Side-chain swaps in a nanobody against holo-[acyl-carrier-protein] synthase

The target is holo-[acyl-carrier-protein] synthase from Spiroplasma: MKNVGIDIIEINRMQLKPEFIKRYLSQEEWKEFQTLATEFSKKQFLASKWALKEAIYKALPSEHLVFDQINITENEYGQPTVKIKDYQISLSLSHNQTNVVAIAICH

The starting nanobody, numbered sequentially rather than by an antibody scheme, is: EVQLVESGGGVVQPGGSLRLSCAASGFTFSDYNMSWVRQAPGKGPEWVSRISKSGNTTYYADSVKGRFTISRDNSKNTLYLQMNSLRPEDTALYYCARWGWGFDYFSSSSQGTLVTVSS

Computed backbone of the complex, before any changes:
Amino acid sequence: MKNVGIDIIEINRMQLKPEFIKRYLSQEEWKEFQTLATEFSKKQFLASKWALKEAIYKALPSEHLVFDQINITENEYGQPTVKIKDYQISLSLSHNQTNVVAIAICH
Amino acid sequence: EVQLVESGGGVVQPGGSLRLSCAASGFTFSDYNMSWVRQAPGKGPEWVSRISKSGNTTYYADSVKGRFTISRDNSKNTLYLQMNSLRPEDTALYYCARWGWGFDYFSSSSQGTLVTVSS
Repeated sequence: MKNVGIDIIEINRMQLKPEFIKRYLSQEEWKEFQTLATEFSKKQFLASKWALKEAIYKALPSEHLVFDQINITENEYGQPTVKIKDYQISLSLSHNQTNVVAIAICH
Repeated sequence: EVQLVESGGGVVQPGGSLRLSCAASGFTFSDYNMSWVRQAPGKGPEWVSRISKSGNTTYYADSVKGRFTISRDNSKNTLYLQMNSLRPEDTALYYCARWGWGFDYFSSSSQGTLVTVSS
């Protein structure tokens, strides 16, 4: 079965309080987040993860997903990847100065 | 603490060459794509080049293709930019960054390295 999810996130809307961040970052993503130096970089990172996870959520409508349990990594080419059960999921994102758009395709 | 320290800049004449280095510490260097970004006086940042985690795949801005070569040595945690056939418009402060999720992530320790191309 093939499903598609898409989401758009405004970068400046991201809240930088730890209690909000930890709700949607995995442990590994939280470690990476803590290496970022600027507020702008932190918001870009959070917006990217949020958009990707919202897209994944929409592509898997029969699943109850918890965002801090989804770990998104990058392959050799810088493409986002995720492992959820046995699903075959393709991810991509793009951005301008203000917004991030993400797409998830479940094959 | 993530640190990215650029070096190798200087003053050269048009047509000259320079090799920039970026020493990385505080993170697993081989886990990240890396990029070079430059900022000319009075202008916004301009992406120059990106290299994959393994170093096998490289990307260049049109303005530098054929003149600049990005490389990395994962055993030395070092990123390089070989700049040949330098032009006055290459004059800029050059920064290295981790690239991820479509963005360049700079370190607070990054001061850049100045390249000045003048006759």

Every structure and every effect on binding described here is a computational prediction, not a measurement.

1. Bearing K53V+Y105G, the binder is predicted to bind less strongly than the starting design, which remains the incumbent. Lys53 in CDR2 hydrogen-bonds to the backbone of target Glu74, and binder Tyr105 rests against target Leu36, Ser41 and Phe45. The variant has no reliable pose, but valine cannot donate that bond and glycine has no side chain to pack.

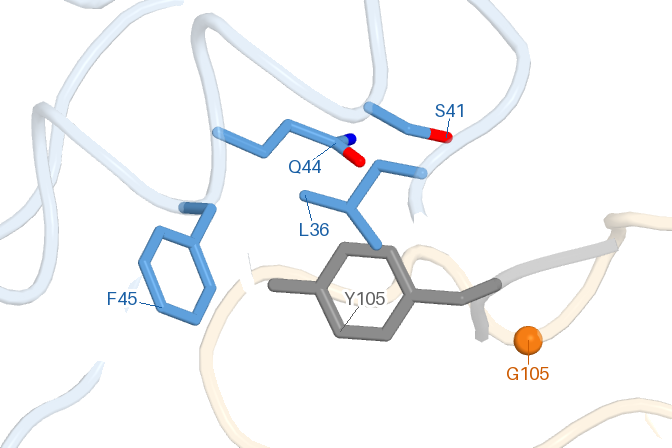
Y105G laid onto the incumbent's pose, with the old side chain gray, the new residue orange, and target Leu36, Ser41 and Phe45 blue. These views use one predicted model apiece and draw its polar contacts as dashes; the text follows the consensus of the predictions, so the two can differ.

2. The F103N+S107W variant is assessed next, and its predicted binding is weaker than the incumbent's. Binder Phe103 lies against target Gln44 and His95, while Ser107 only grazes target Ala37. The new contacts are uncertain; either the lost ring or the added bulk could be responsible.

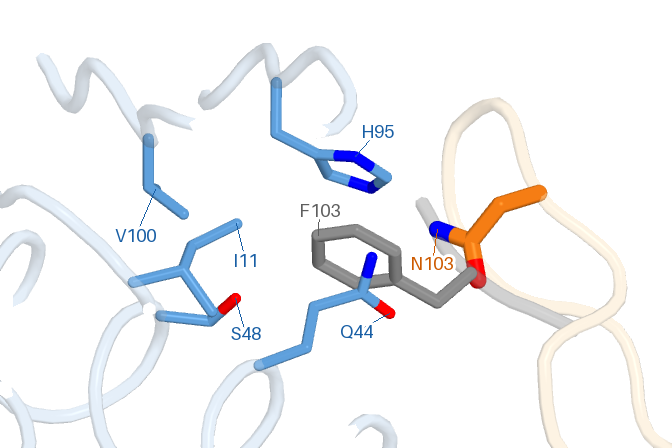
F103N beside target Gln44, Ser48 and His95.

3. Following S54H+F103D+Y105V, the modelled complex is less stable. The swaps remove the CDR2 hydroxyl that bonds to target Glu76 and the rings lying on target His95 and Phase45. No dependable pose emerges, though burying a charged aspartate in place of phenylalanine would plausibly be costly.

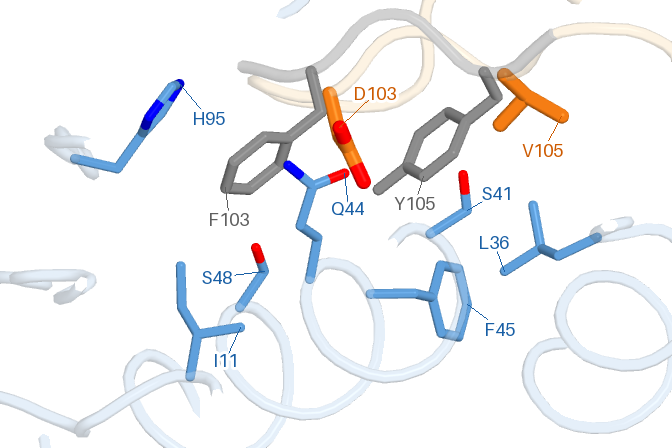
F103D+Y105V laid onto the incumbent's pose, near target Leu36, Gln44, Phe45 and His95.

4. If S54Y+R98V is made, the binder is expected to bind worse. Binder Ser54 hydrogen-bonds to target Glu76, and Arg98 in CDR3 to both the side chain and backbone of target Thr35. The variant's placement is unresolved, but valine lacks arginine's donors, and tyrosine may be too long to replace serine.

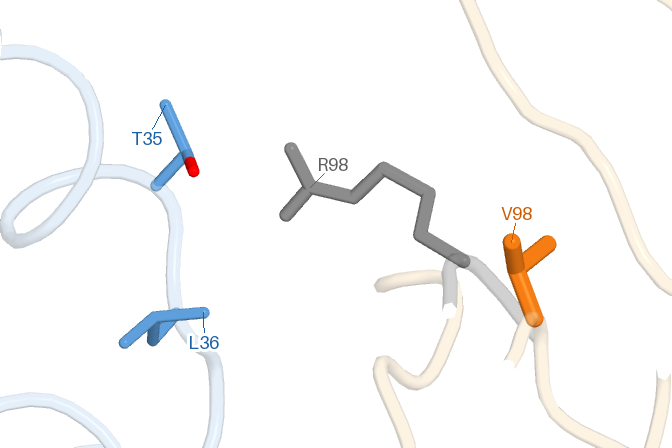
R98V beside target Thr35 and Leu36.

5. For R50V+R98M+S107W, computed binding deteriorates relative to the incumbent. Binder Arg50, in CDR2, and Ser107 only brush target Tyr77 and Ala37, respectively. Methionine cannot reproduce Arg98's bonds to target Thr35, a possible cause that stays tentative without a trustworthy pose.

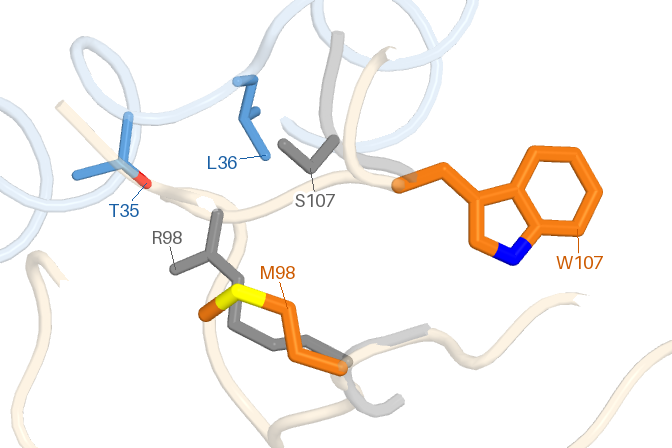
R98M+S107W laid onto the incumbent's pose, with target Thr35 and Leu36.

6. Carrying G102A+Y105W, the binder is predicted to hold the target less strongly. The backbone of binder Gly102 bonds to target His95, and Tyr105 fits against the target helix bearing Ser41 and Phe45. Both swaps add bulk that might disturb this fit, although the new arrangement is uncertain.

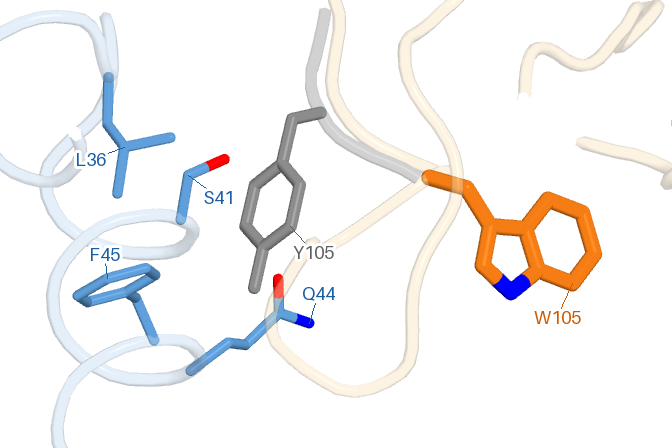
Y105W laid onto the incumbent's pose, against target Leu36, Ser41 and Phe45.

7. The variant assessed here is T57F+W101I, and its predicted binding is stronger, making it the incumbent. In CDR2, Thr57 hardly reaches target Tyr77, whereas Phe57 lies against both Glu76 and Tyr77. Binder Ile101 keeps tryptophan's backbone bond to target Glu74 and its packing with Glu74 and Pro80. It gives up a hydrogen bond to target Glu32 and contact with Phe45, Lys49, Leu52, Ile72 and Thr73, while binder Arg98 loses its bond to the target Thr35 backbone. The new ring may outweigh these losses, or the smaller residue may fit more easily.

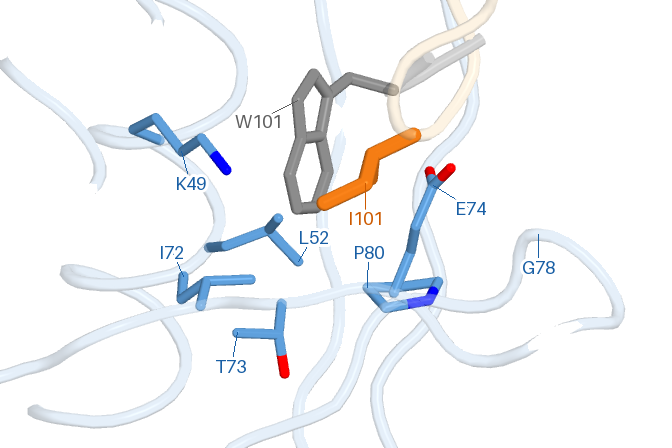
W101I among target Lys49, Leu52, Glu74 and Pro80.

8. Following F27L+N33H+I101L, the complex is computed to be more stable, and all three swaps carry forward. In CDR1, position 27 makes no lasting contact before or after, but His33 turns a glancing approach into a bond to the backbone of target Asn75 and packing with Glu76 and Gly78. Binder Leu101 still meets target Glu74 and Pro80, without the backbone bond, and binder Tyr105 gains a bond to the target Phe45 backbone. Histidine's longer reach is a plausible contributor, though it is not tested alone.

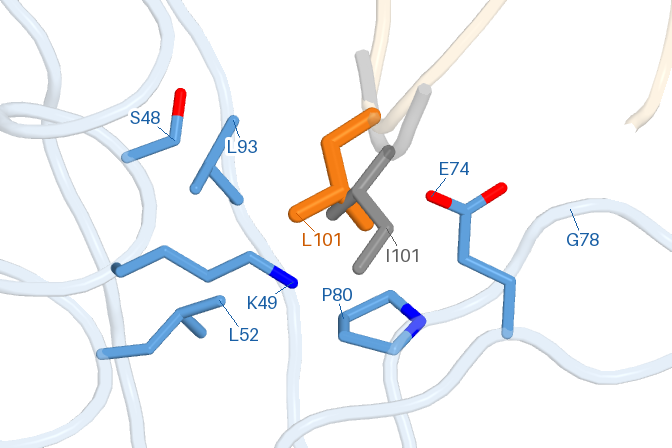
I101L among target Lys49, Leu52, Glu74 and Pro80.

9. If W99Q+L101H+F103H is made, the binder is expected to bind far worse. In the stretch following Arg98, binder Trp99 covers target Gly78, Leu101 meets target Glu74 and Pro80, and Phe103 now touches target Ile11, Gln44, His95 and Val100. The replacements are all more polar and probably suit this packing poorly, but their contacts cannot be assigned.

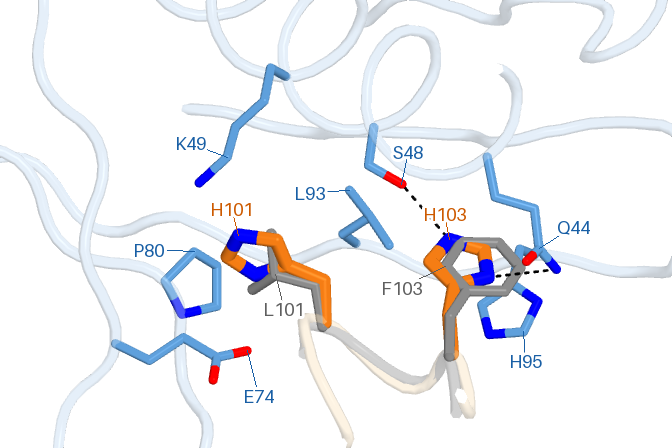
L101H+F103H near target Gln44, Glu74, Pro80 and His95.

10. For Y32N+L101S, predicted binding falls far below the incumbent's. Tyr32 in CDR1 leans on target Glu32, and binder Leu101 on target Glu74 and Pro80. The variant finds no convincing pose; its shorter, polar side chains may leave both patches uncovered.

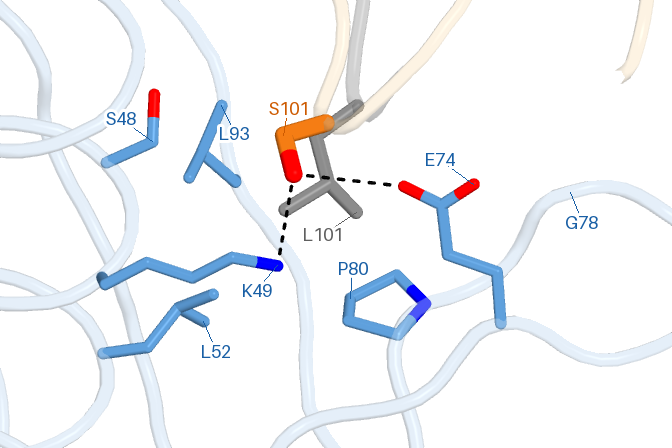
L101S near target Leu52, Glu74 and Pro80.

11. Bearing W99Y+G100P, the binder is modelled as binding much less strongly. Binder Trp99 sits over target Gly78, and Gly100 just skims target Glu74. No clear pose results, and one possibility is that proline forbids a backbone shape the loop needs.

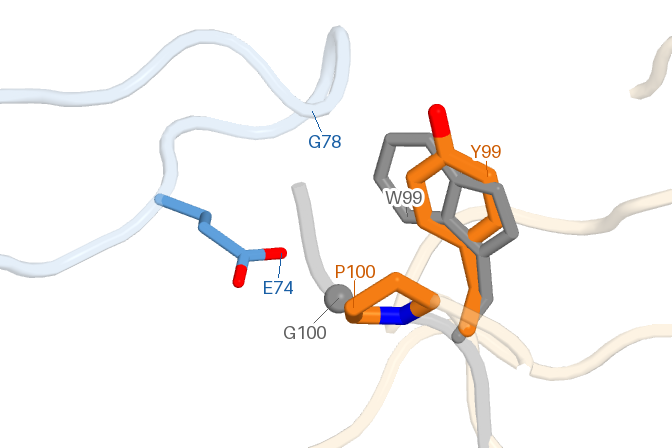
W99Y+G100P laid onto the incumbent's pose, beside target Glu74 and Gly78.

12. This step assesses R98Q+L101Y, whose computed binding is weaker than the incumbent's. Binder Tyr101 leaves target Pro80 but lies against Phe45, Lys49, Thr73 and Glu74, with hydrogen bonds to Ser48, Lys49, Ile72 and Glu74. Binder Glu1 also reaches target Ala37. However, Gln98 loses arginine's bond to target Thr35, and Tyr105 its bond to target Phe45. A richer set of contacts at one position need not improve the whole interface.

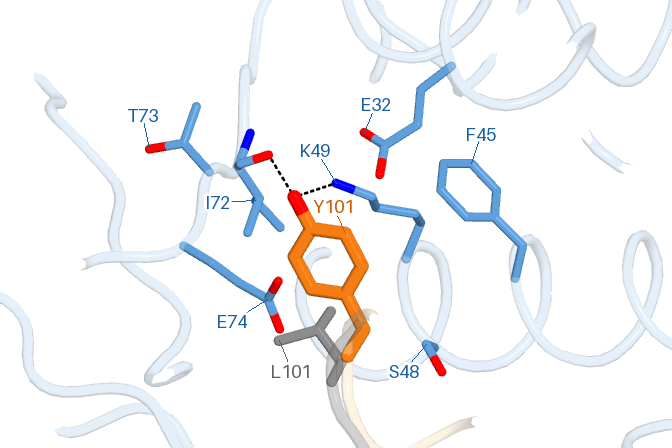
L101Y among target Phe45, Ser48, Lys49, Ile72 and Glu74.

13. Following S52P+F106P, the predicted complex is less stable. In CDR2, Pro52 touches target Glu76 and Tyr77 but lacks serine's hydrogen bond to Glu76, while binder position 106 stays marginal. Binder His33 trades its hold on target Asn75 and Glu76 for a bond to Glu74, and framework Val2 leaves target Thr35. A looser grip around target Glu76 may explain the decline.

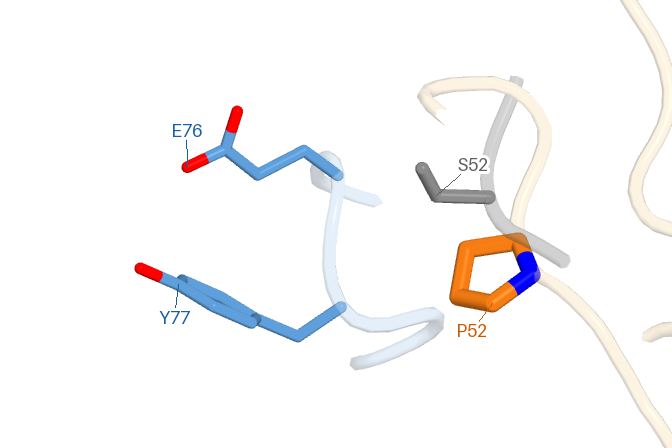
S52P beside target Glu76 and Tyr77.

14. If L101H+F103L+F106I is introduced, far worse binding is expected. Binder Phe106 scarcely meets target Ala37, so suspicion falls on the polar histidine near target Pro80 and the loss of the ring against target Gln44 and His95. There is no reliable pose to distinguish these causes.

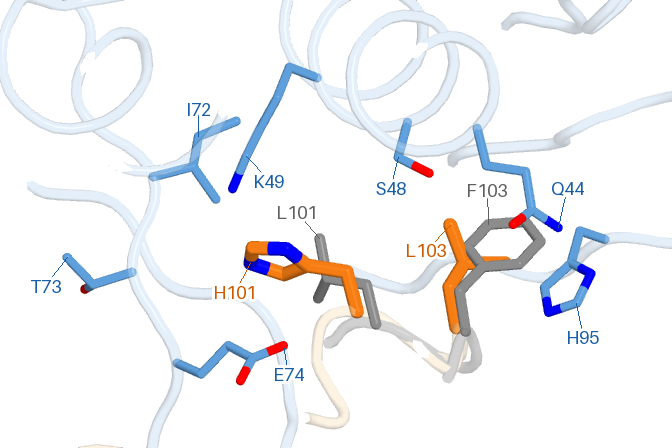
L101H+F103L near target Gln44, Lys49, Glu74 and His95.

15. For L101I+Y105S, computed binding deteriorates sharply, and the new contacts are undetermined. Isoleucine packs with target Glu74 and Pro80 in step 7, much as leucine does, so Ser105 is the likelier liability. It seems too short to span target Leu36, Ser41 and Phase45 or to reach the Phe45 backbone as tyrosine does.

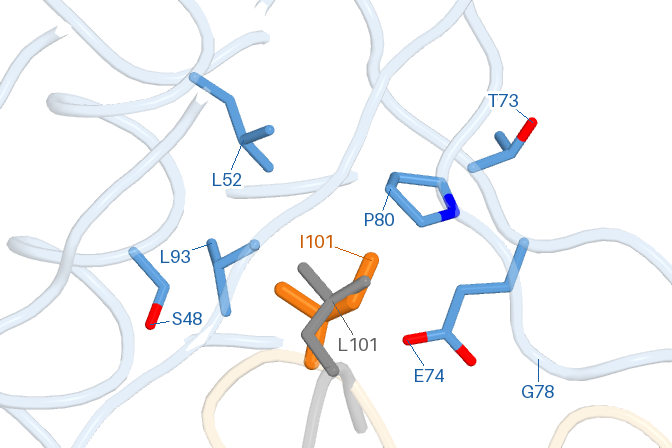
L101I among target Leu52, Glu74 and Pro80.

16. Carrying S52E+Y105W, the binder is predicted to bind far less strongly. Its placement is uncertain, but Glu52 would put a negative charge where serine bonds to target Glu76. Trp105, although aromatic, is broader than tyrosine and lacks its hydroxyl for bonding to the target Phe45 backbone.

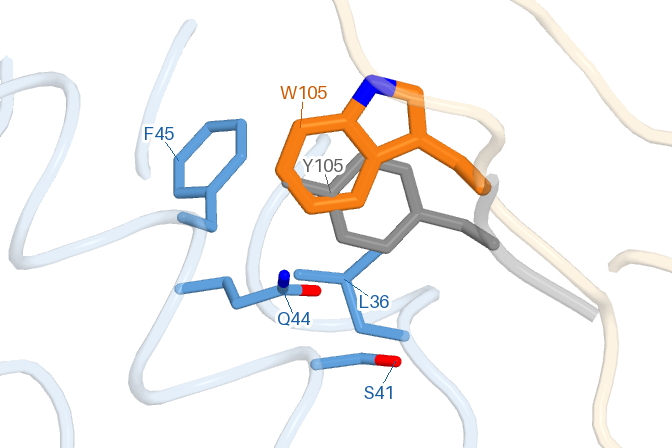
Y105W against target Leu36, Ser41 and Phe45.

17. The variant under assessment is F103N+Y105S, and its modelled binding is far weaker than the incumbent's. Binder Asn103 hydrogen-bonds to target Gln44 and His95 but retains packing only with Gln44, and Ser105 keeps none of tyrosine's contacts. Binder Leu101 gains a backbone bond to target Glu74. The added hydrogen bonds apparently cannot repay the lost aromatic packing.

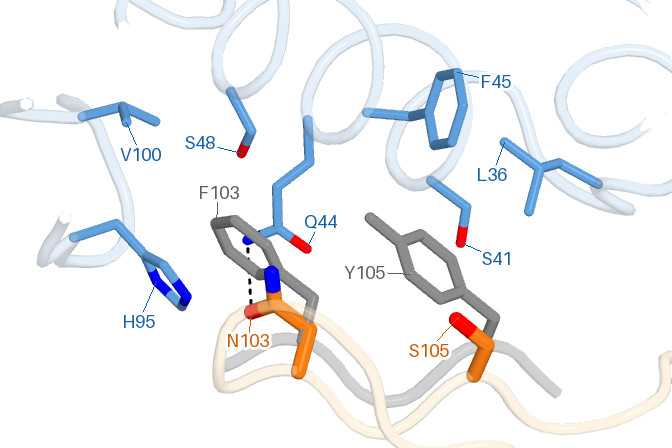
F103N+Y105S near target Leu36, Gln44, Phe45 and His95.

18. Following Y32R+F57Y+G102Y, the complex is predicted to be about equally stable, and the incumbent stays. Binder Arg32 replaces packing against target Glu32 with a salt bridge, and Tyr57 adds a hydrogen bond to target Tyr77. Tyr102 keeps the backbone bond to target His95 while reaching Leu93, and binder Leu101 gains contacts with target Lys49 and Glu74. The contacts do not explain why these additions bring no net benefit.

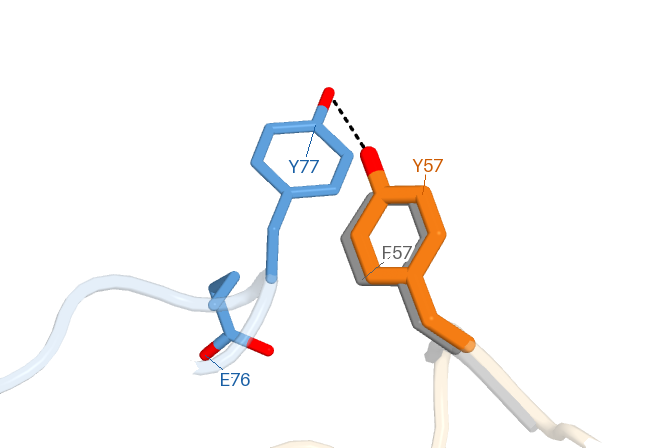
F57Y beside target Glu76 and Tyr77.

19. If W99S+G100R is made, the binder is expected to bind better, and it becomes the incumbent. Ser99 gives up tryptophan's contact with target Gly78, but Arg100 forms salt bridges with target Glu32 and Glu74, where glycine offers almost nothing. Binder Tyr32 gains a bond to target Glu32, and His33 shifts its bonding from the backbone of target Asn75 to those of Glu76 and Gly78. Binder Val2 and Phe103 lose touch with target Thr35 and Ile11, respectively. Charge pairing probably helps, and the smaller Ser99 may make room for it.

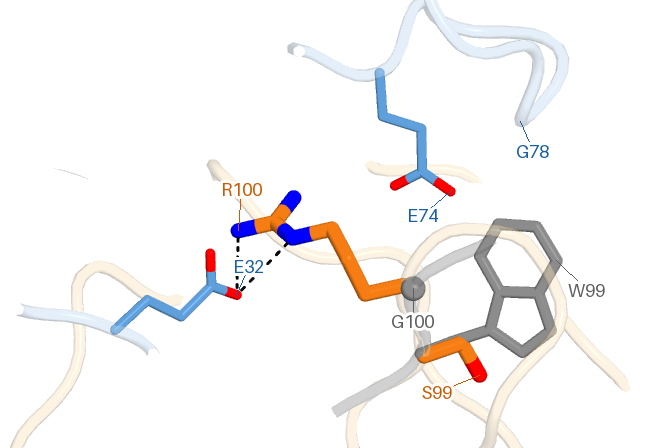
W99S+G100R with target Glu32, Glu74 and Gly78.

The best design overall combines steps 7, 8 and 19 as F27L+N33H+T57F+W99S+G100R+W101L, and is predicted to bind far better than the start: EVQLVESGGGVVQPGGSLRLSCAASGLTFSDYHMSWVRQAPGKGPEWVSRISKSGNFTYYADSVKGRFTISRDNSKNTLYLQMNSLRPEDTALYYCARSRLGFDYFSSSSQGTLVTVSS

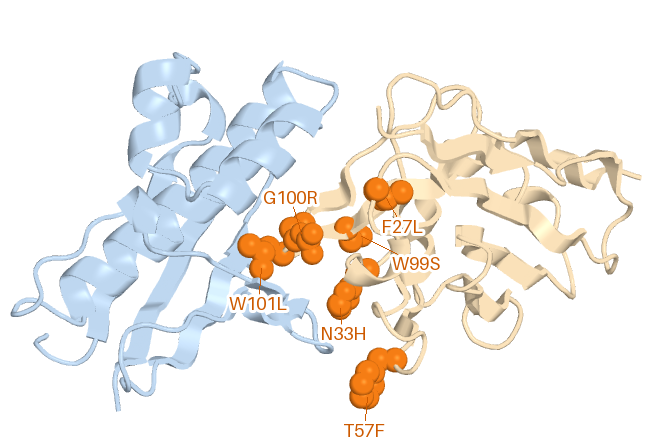
The final complex, with the target pale blue, the binder pale orange, and side chains that differ from the start as orange spheres.

Because every step combines swaps, the preferences of single positions are inferences. Along the target's helical face, the predictions favor aromatic packing: binder Phe103 against target Gln44, Ser48 and neighboring His95, and binder Tyr105 against target Leu36, Ser41 and Phase45. At binder position 101 they favor a medium aliphatic side chain over target Glu74 and Pro80, with the backbones of 101 and 102 bonding to target Glu74 and His95.

Around the target's acidic residues, they favor positive charge and hydrogen-bond donors. Binder Arg100 bridges target Glu32 and Glu74, Tyr32 bonds to target Glu32, and Ser52 and Ser54 hold target Glu76. Binder His33 and Lys53 engage the nearby target backbone, Arg98 holds target Thr35, and an aromatic ring at 57 covers target Glu76 and Tyr77.

The predictions disfavor designs that replace binder Phe103, Tyr105 or Arg98, put a polar side chain at 101, introduce proline at 52 or 100, or bring an acid close to target Glu76. Extra contacts alone are no assurance of stronger predicted binding.